The target was the ThiS family protein of Ruegeria arenilitoris.

Target sequence: MVEVHLWSGLRSLTGGREVVEIQAETTGELLRELVRLHPQLQAPIDAGVSVAVNGRIIAAGLSEPIPEGAEVYLMQRLRGG

Starting antibody Fv, numbered sequentially along each chain: VH: QVQLVQSGAEVKKPGSSVKVSCKASGGSFSIDHLSWVRQAPGQGLEWMGWIIAMMGTQNYAQKFQGRVIITADESSNTAYMELNSLKSEDTAVYYCAKQSYRYYSGGRSYSIKALDIWGQGTMVTVSS VL: DIVLTQTPLSLPVSLGDQASISCRSSQSSVDSSGNDLFHWYLQKPGQSPKLLIYKASNRASGVPDRFSGSGSGTDFTLKISRVEAEDLGVYFCSQSDKNRRVTFGAGTKLELK

All structures and effects on binding described here were computed, and none has been tested by experiment.

The first candidate, VH p.Met55Leu in CDR-H2, was predicted to bind better and became the baseline. Methionine had rested against target His5, Leu6, Trp7 and Tyr73. Leucine kept His5 and Trp7, reached target Met75 and formed a backbone-to-backbone hydrogen bond with target Ser8, although VH Ile31 lost touch with target Ile57. The shorter, less flexible side chain may have seated the loop better on this largely nonpolar patch.

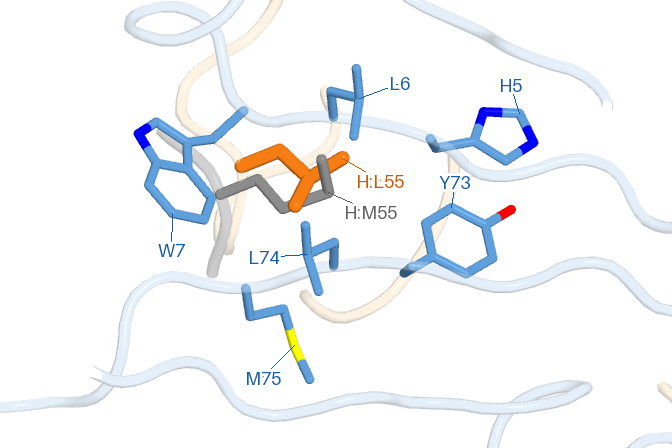
VH p.Met55Leu, with the old side chain in gray, the new one in orange, and target residues including His5, Trp7, Tyr73 and Met75 in blue. Each close-up shows one of several predicted models, with close polar atoms joined by dashes; the discussion ignores those that don't recur across predictions.

Combining VH p.Leu55Ile with VH p.Tyr103Pro was strongly disfavored by the calculation. No reliable binding geometry emerged. In CDR-H3, Tyr103 had hydrogen-bonded to the backbone of target Asn54 and lain against target Arg56, roles that proline could hardly fill. Isoleucine also moved a branch closer to the backbone, so either mutation could have been responsible.

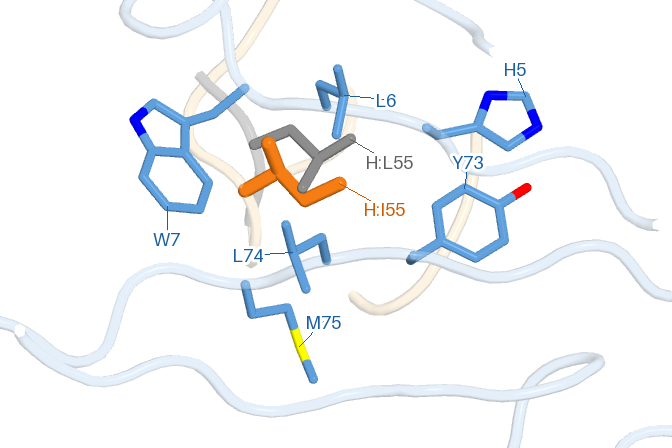
VH p.Leu55Ile near target His5, Trp7, Tyr73 and Met75.

With VH p.Tyr101Asp and VL p.Ser32Met, predicted binding was sharply reduced. The complex could not be modeled with confidence. Aspartate removed a ring that had covered target Asn54 and Gly55, while methionine removed a CDR-L1 hydroxyl that had hydrogen-bonded to target Glu3.

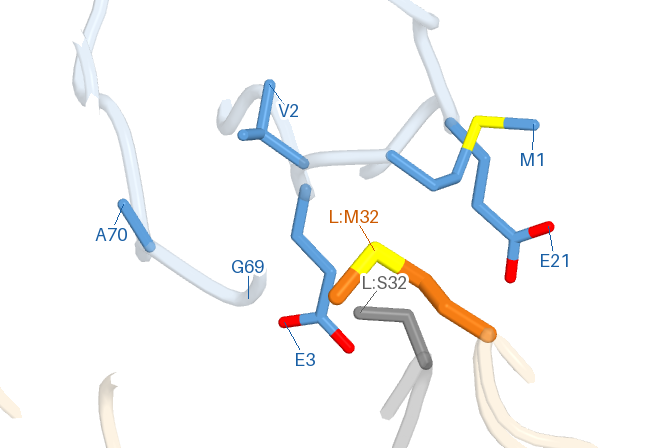
VL p.Ser32Met near target Met1, Glu3 and Glu21.

VH p.Met54Ala together with VL p.Asn99His outperformed the baseline in silico, and both were carried forward. Alanine still touched target Met75, suggesting that a long side chain was unnecessary there. In CDR-L3, histidine grazed target Glu18, whereas asparagine had lacked a steady partner. Neither mutation could be credited separately.

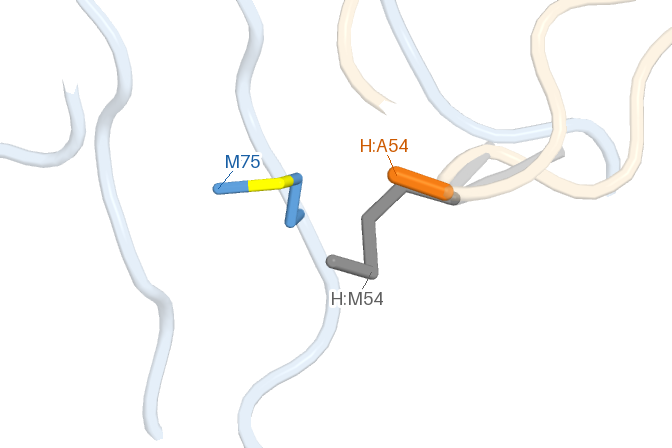
VH p.Met54Ala beside target Met75.

A candidate bearing VH p.Gly56Asp, VH p.Ser109Thr and VL p.Arg100Tyr was predicted to bind far worse. Its placement on the target was uncertain. Previously, Gly56 had skimmed target Ser8, Ser109 had hydrogen-bonded to target Asn54, and Arg100 had formed a salt bridge with target Glu71. Losing that charge pair was one plausible cost among the three changes.

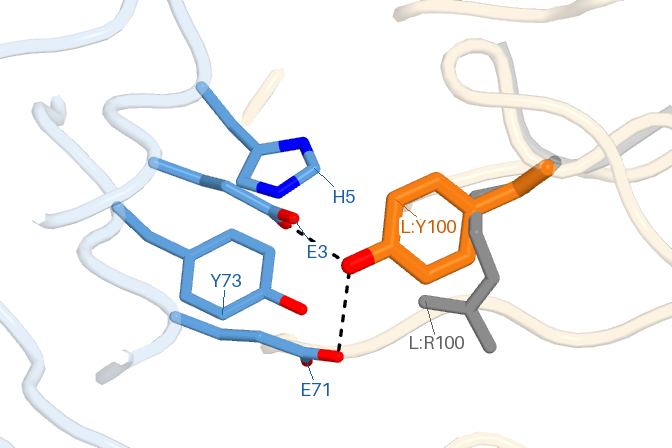
VL p.Arg100Tyr near target Glu3, Glu71 and Tyr73.

On its own, VH p.His33Arg in CDR-H1 was predicted to be very harmful. Histidine had both packed against and hydrogen-bonded to target Tyr73. Arginine instead formed a salt bridge with target Glu71, and another appeared between VH Glu74 and target Arg79. The new charge pairs apparently could not replace a compact polar ring fitted against the tyrosine.

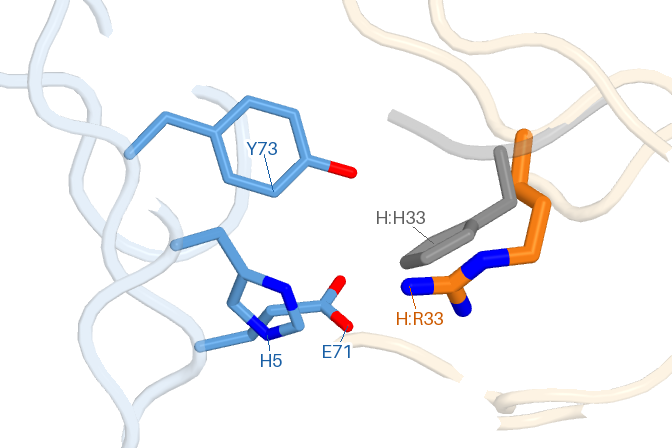
VH p.His33Arg near target His5, Glu71 and Tyr73.

The combination of VH p.Ser28Thr, p.Leu55Ile and p.Tyr103Asp underperformed badly in silico. Position 28 had no stable contact before or after. Isoleucine retained target Trp7 and Met75 but lost His5, Tyr73 and the Ser8 backbone bond that leucine made in this baseline. Aspartate abandoned target Asn54 and Arg56, and VH Ser109 lost a hydrogen bond to Asn54. Weakening both patches probably outweighed new contacts with target Ile57 and Pro67.

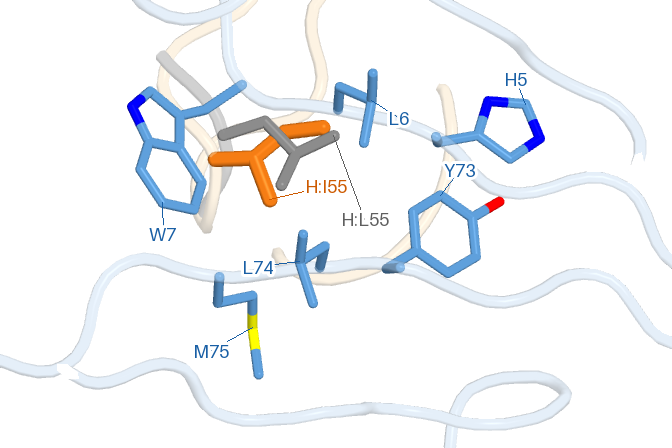
VH p.Leu55Ile among target His5, Leu6, Trp7, Tyr73 and Met75.

The calculation disfavored VH p.Lys113Arg paired with VL p.Arg100Tyr. Lysine had formed a salt bridge with target Glu3, and Arg100 with target Glu71. The antibody shifted position, leaving neither replacement with a steady partner and drawing VH Thr57 off target Trp7. Keeping a positive charge at VH 113 did not preserve its pairing in this combination.

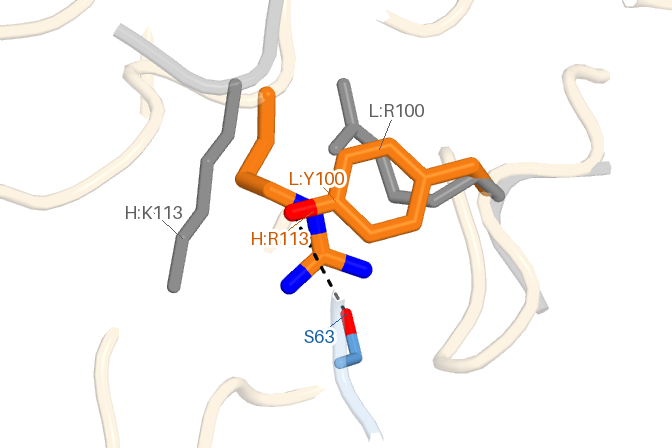
VH p.Lys113Arg and VL p.Arg100Tyr with target Ser63, the old binder superimposed on the new pose.

Predicted binding was reduced by VH p.Asp32Ala, p.Ala54Met and p.Tyr110Phe together. Alanine only brushed target Tyr73, against which aspartate had packed, and VH Lys113 lost its packing on target Glu71. The restored methionine still met target Met75, and position 110 remained marginal to target Asn54. Thinner coverage of Tyr73 may have contributed, but was not tested alone.

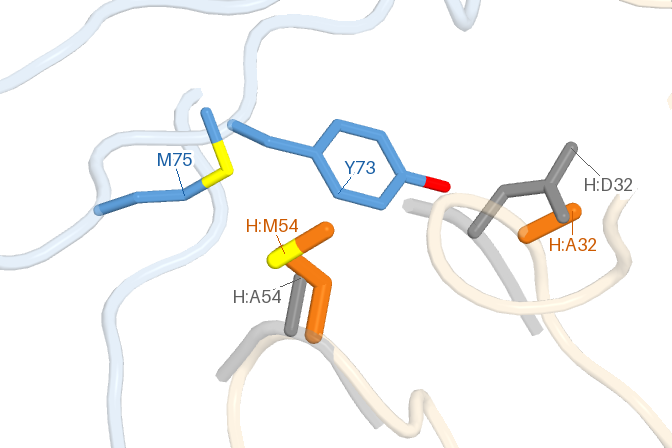
VH p.Ala54Met and p.Asp32Ala beside target Tyr73 and Met75.

The single mutation VH p.Tyr103Lys was predicted to be harmful. Lysine kept neither the hydrogen bond to the target Asn54 backbone nor the packing on target Arg56, whose positive charge may have repelled it. VH Ser109 also lost a bond to Asn54, while VH Asp32 gained one to target Tyr73 but approached the like-charged target Glu71. A hydroxyl-bearing ring seemed better suited to this target loop.

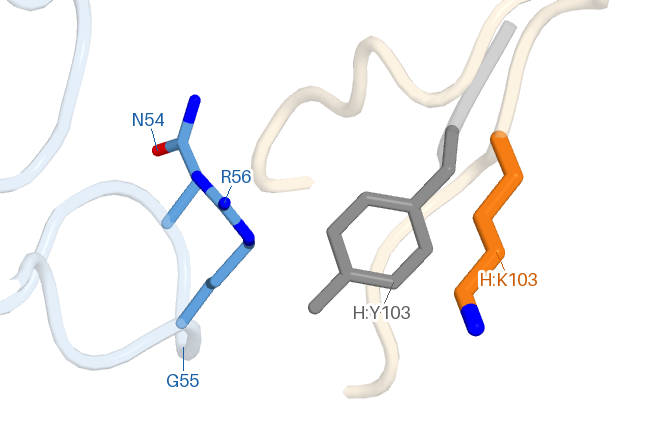
VH p.Tyr103Lys beside target Asn54, Gly55 and Arg56.

Tested alone, VH p.Ser109Thr was predicted to bind much worse. Threonine preserved serine's backbone and side-chain hydrogen bonds to target Asn54 and added packing against it. These contacts did not explain the decline.

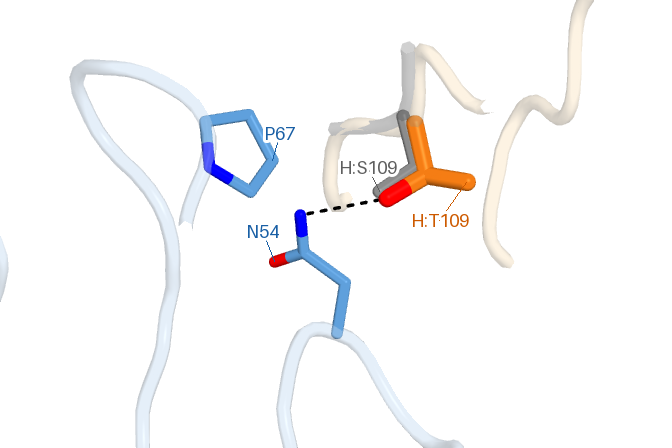
VH p.Ser109Thr near target Asn54 and Pro67.

VH p.Leu55Tyr, p.Tyr101Ser and p.Tyr103Pro were jointly predicted to be severely harmful. No dependable pose was found. The candidate put a larger ring where leucine had fitted against target His5, Trp7, Tyr73 and Met75, and removed both rings facing the target loop from Asn54 to Arg56. Crowding and lost coverage were both possible causes.

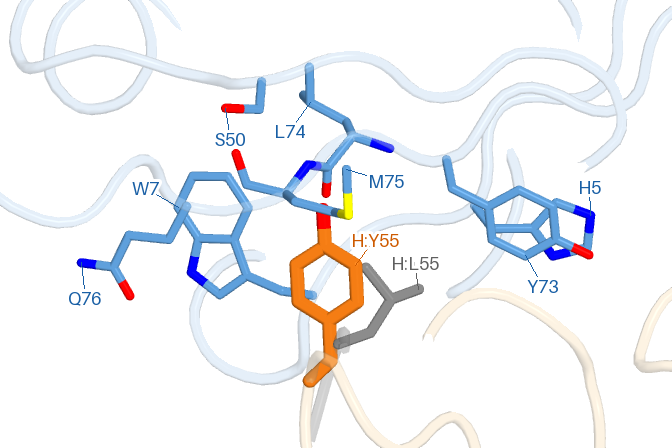
VH p.Leu55Tyr near target His5, Trp7, Tyr73 and Met75, with the variant superimposed on the earlier design's pose.

Introducing VH p.Asp32Ile, VH p.Ser109Asn and VL p.Ser33Asn greatly reduced predicted binding. Isoleucine made only glancing contact with target Tyr73. VH Asn109 kept the backbone bond to target Asn54 but replaced the side-chain bond with packing, while VL Asn33 merely skimmed target Met1, Glu68 and Gly69. The loss of closer VH interactions offered a possible explanation.

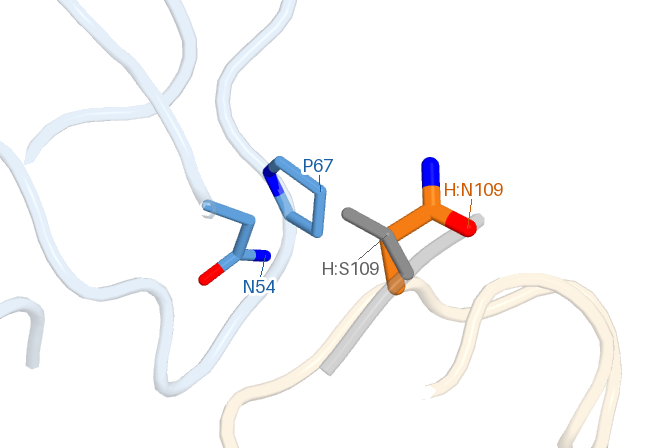
VH p.Ser109Asn near target Asn54 and Pro67.

The calculation strongly disfavored VH p.Ile52Leu. Isoleucine had packed against target Tyr73, whereas the leucine candidate had no trustworthy docked structure. Because the two side chains are isomers, the result suggested that the position of the branch mattered, either for meeting Tyr73 or for supporting CDR-H2.

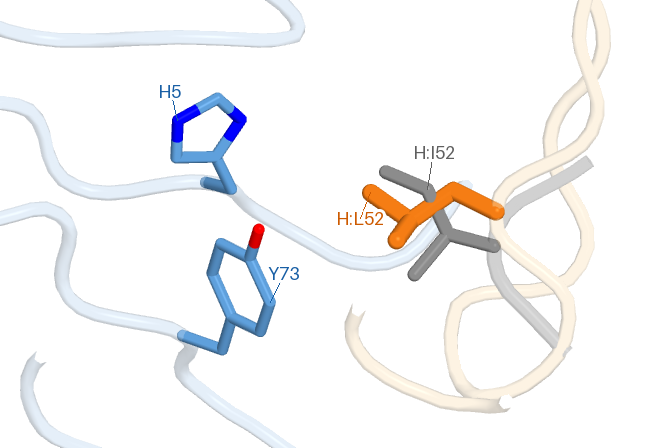
VH p.Ile52Leu near target His5 and Tyr73.

A candidate with VH p.Ile31Gln, VH p.Asp32Arg and VL p.Ser32Val underperformed by a wide margin in silico. Its binding mode was unresolved. It made the contact with target Gly55 polar, put a long cation in place of the aspartate against target Tyr73, and removed a hydroxyl lying lightly against target Glu3 and Glu21. The individual effects could not be separated.

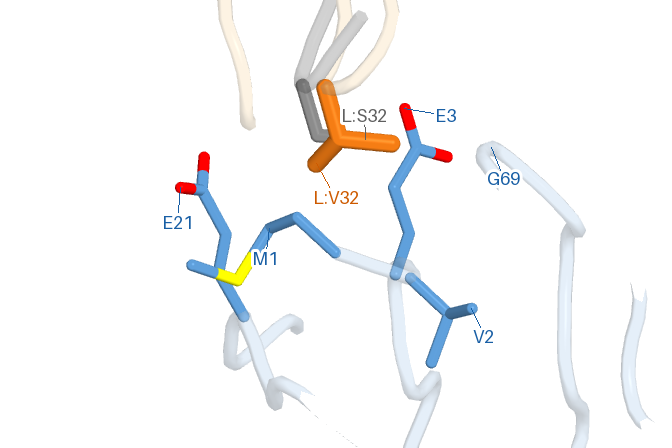
VL p.Ser32Val near target Met1, Glu3 and Glu21.

VH p.Gly56Asp, p.Gln99Ile and p.Tyr110His together improved predicted binding and formed the new baseline. Positions 56 and 110 stayed at the fringes of target Ser8 and Asn54, respectively. Isoleucine gave up glutamine's hydrogen bond to target Glu71 and brushed target Tyr73. VH Ser111 also lost its bond to Glu71, VH Ser109 its backbone bond to Asn54, and VH Thr57 its contact with target Trp7.

In exchange, VH Lys113 gained a salt bridge with Glu71 and a hydrogen bond to the target Gly69 backbone, and VL Ser32 bonded to target Glu3. Giving Glu71 another charged partner in place of neutral ones may have helped, though no mutation was isolated.

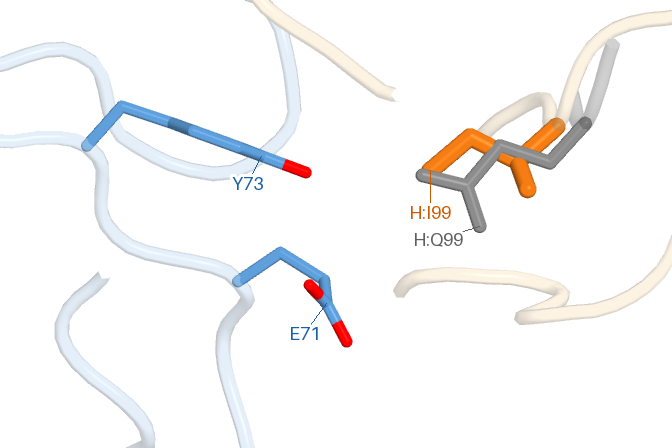
VH p.Gln99Ile beside target Glu71 and Tyr73.

On this baseline, VH p.Ser109Thr left predicted binding essentially unchanged and was not retained. Threonine kept the hydrogen bond to target Asn54, and VH Thr57 regained target Trp7. The contrast with its earlier large penalty suggested that tolerance of the extra methyl group depended on the surroundings, which now included VH His110.

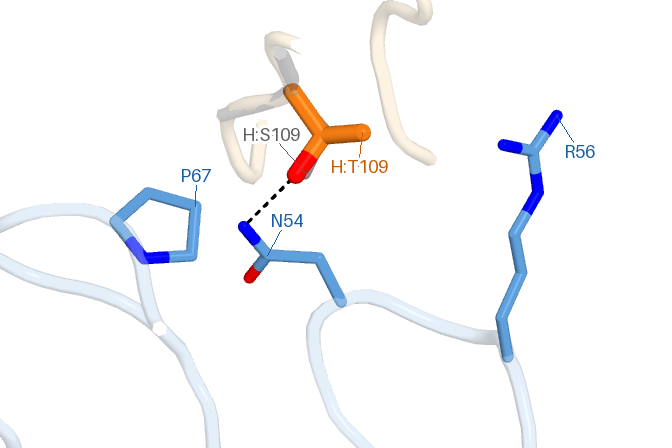
VH p.Ser109Thr near target Asn54, Arg56 and Pro67.

VH p.His33Arg, VH p.Ser100Gly and VL p.Ser33Leu together were predicted to bind far worse. The complex had no well-defined arrangement. Ser100 had lacked a steady contact, and VL Ser33 had only grazed target Met1, Glu68 and Gly69. Removing the histidine against target Tyr73, already costly alone, was the likeliest cause.

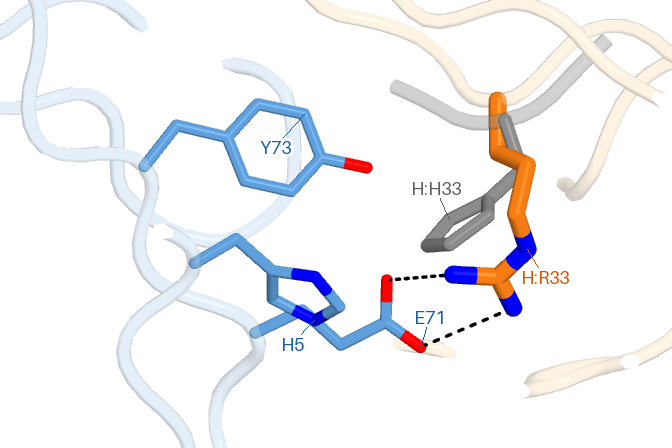
VH p.His33Arg near target His5, Glu71 and Tyr73.

The best design carried VH p.Met54Ala, p.Met55Leu, p.Gly56Asp, p.Gln99Ile and p.Tyr110His, with VL p.Asn99His. It was predicted to bind far better than the starting antibody, through a confidently modeled interface.

Final sequence: VH: QVQLVQSGAEVKKPGSSVKVSCKASGGSFSIDHLSWVRQAPGQGLEWMGWIIAALDTQNYAQKFQGRVIITADESSNTAYMELNSLKSEDTAVYYCAKISYRYYSGGRSHSIKALDIWGQGTMVTVSS VL: DIVLTQTPLSLPVSLGDQASISCRSSQSSVDSSGNDLFHWYLQKPGQSPKLLIYKASNRASGVPDRFSGSGSGTDFTLKISRVEAEDLGVYFCSQSDKHRRVTFGAGTKLELK

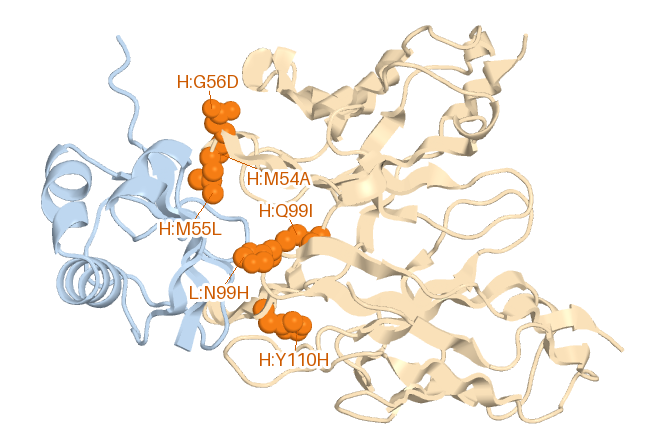
The final complex, with the target in pale blue, the binder in pale orange, and side chains differing from the start as orange spheres.

Overall, the predictions favored a close fit around target Tyr73, supplied by histidine at VH 33, isoleucine at VH 52 and aspartate at VH 32. The neighboring His5, Trp7 and Met75 patch was best served by leucine at VH 55, with its backbone bonded to target Ser8, and alanine sufficed at VH 54. The target loop from Asn54 to Arg56 suited tyrosines at VH 101 and 103 and a small hydroxyl side chain at VH 109, most dependably serine. Target Glu3 and Glu71 were matched by the positive charges of VH Lys113 and VL Arg100, with VL Ser32 hydrogen-bonding to Glu3.

The clearest changes to avoid, each disfavored alone, were arginine at VH 33, leucine at VH 52 and lysine at VH 103. Combinations that replaced VH Asp32, VH Leu55, VH Tyr101, VL Ser32 or VL Arg100 also fared poorly, with less certain attribution. The calculations favored positive charge beside the target's glutamates only while the ring contacts stayed intact, and even a seemingly conservative mutation could carry a large predicted cost.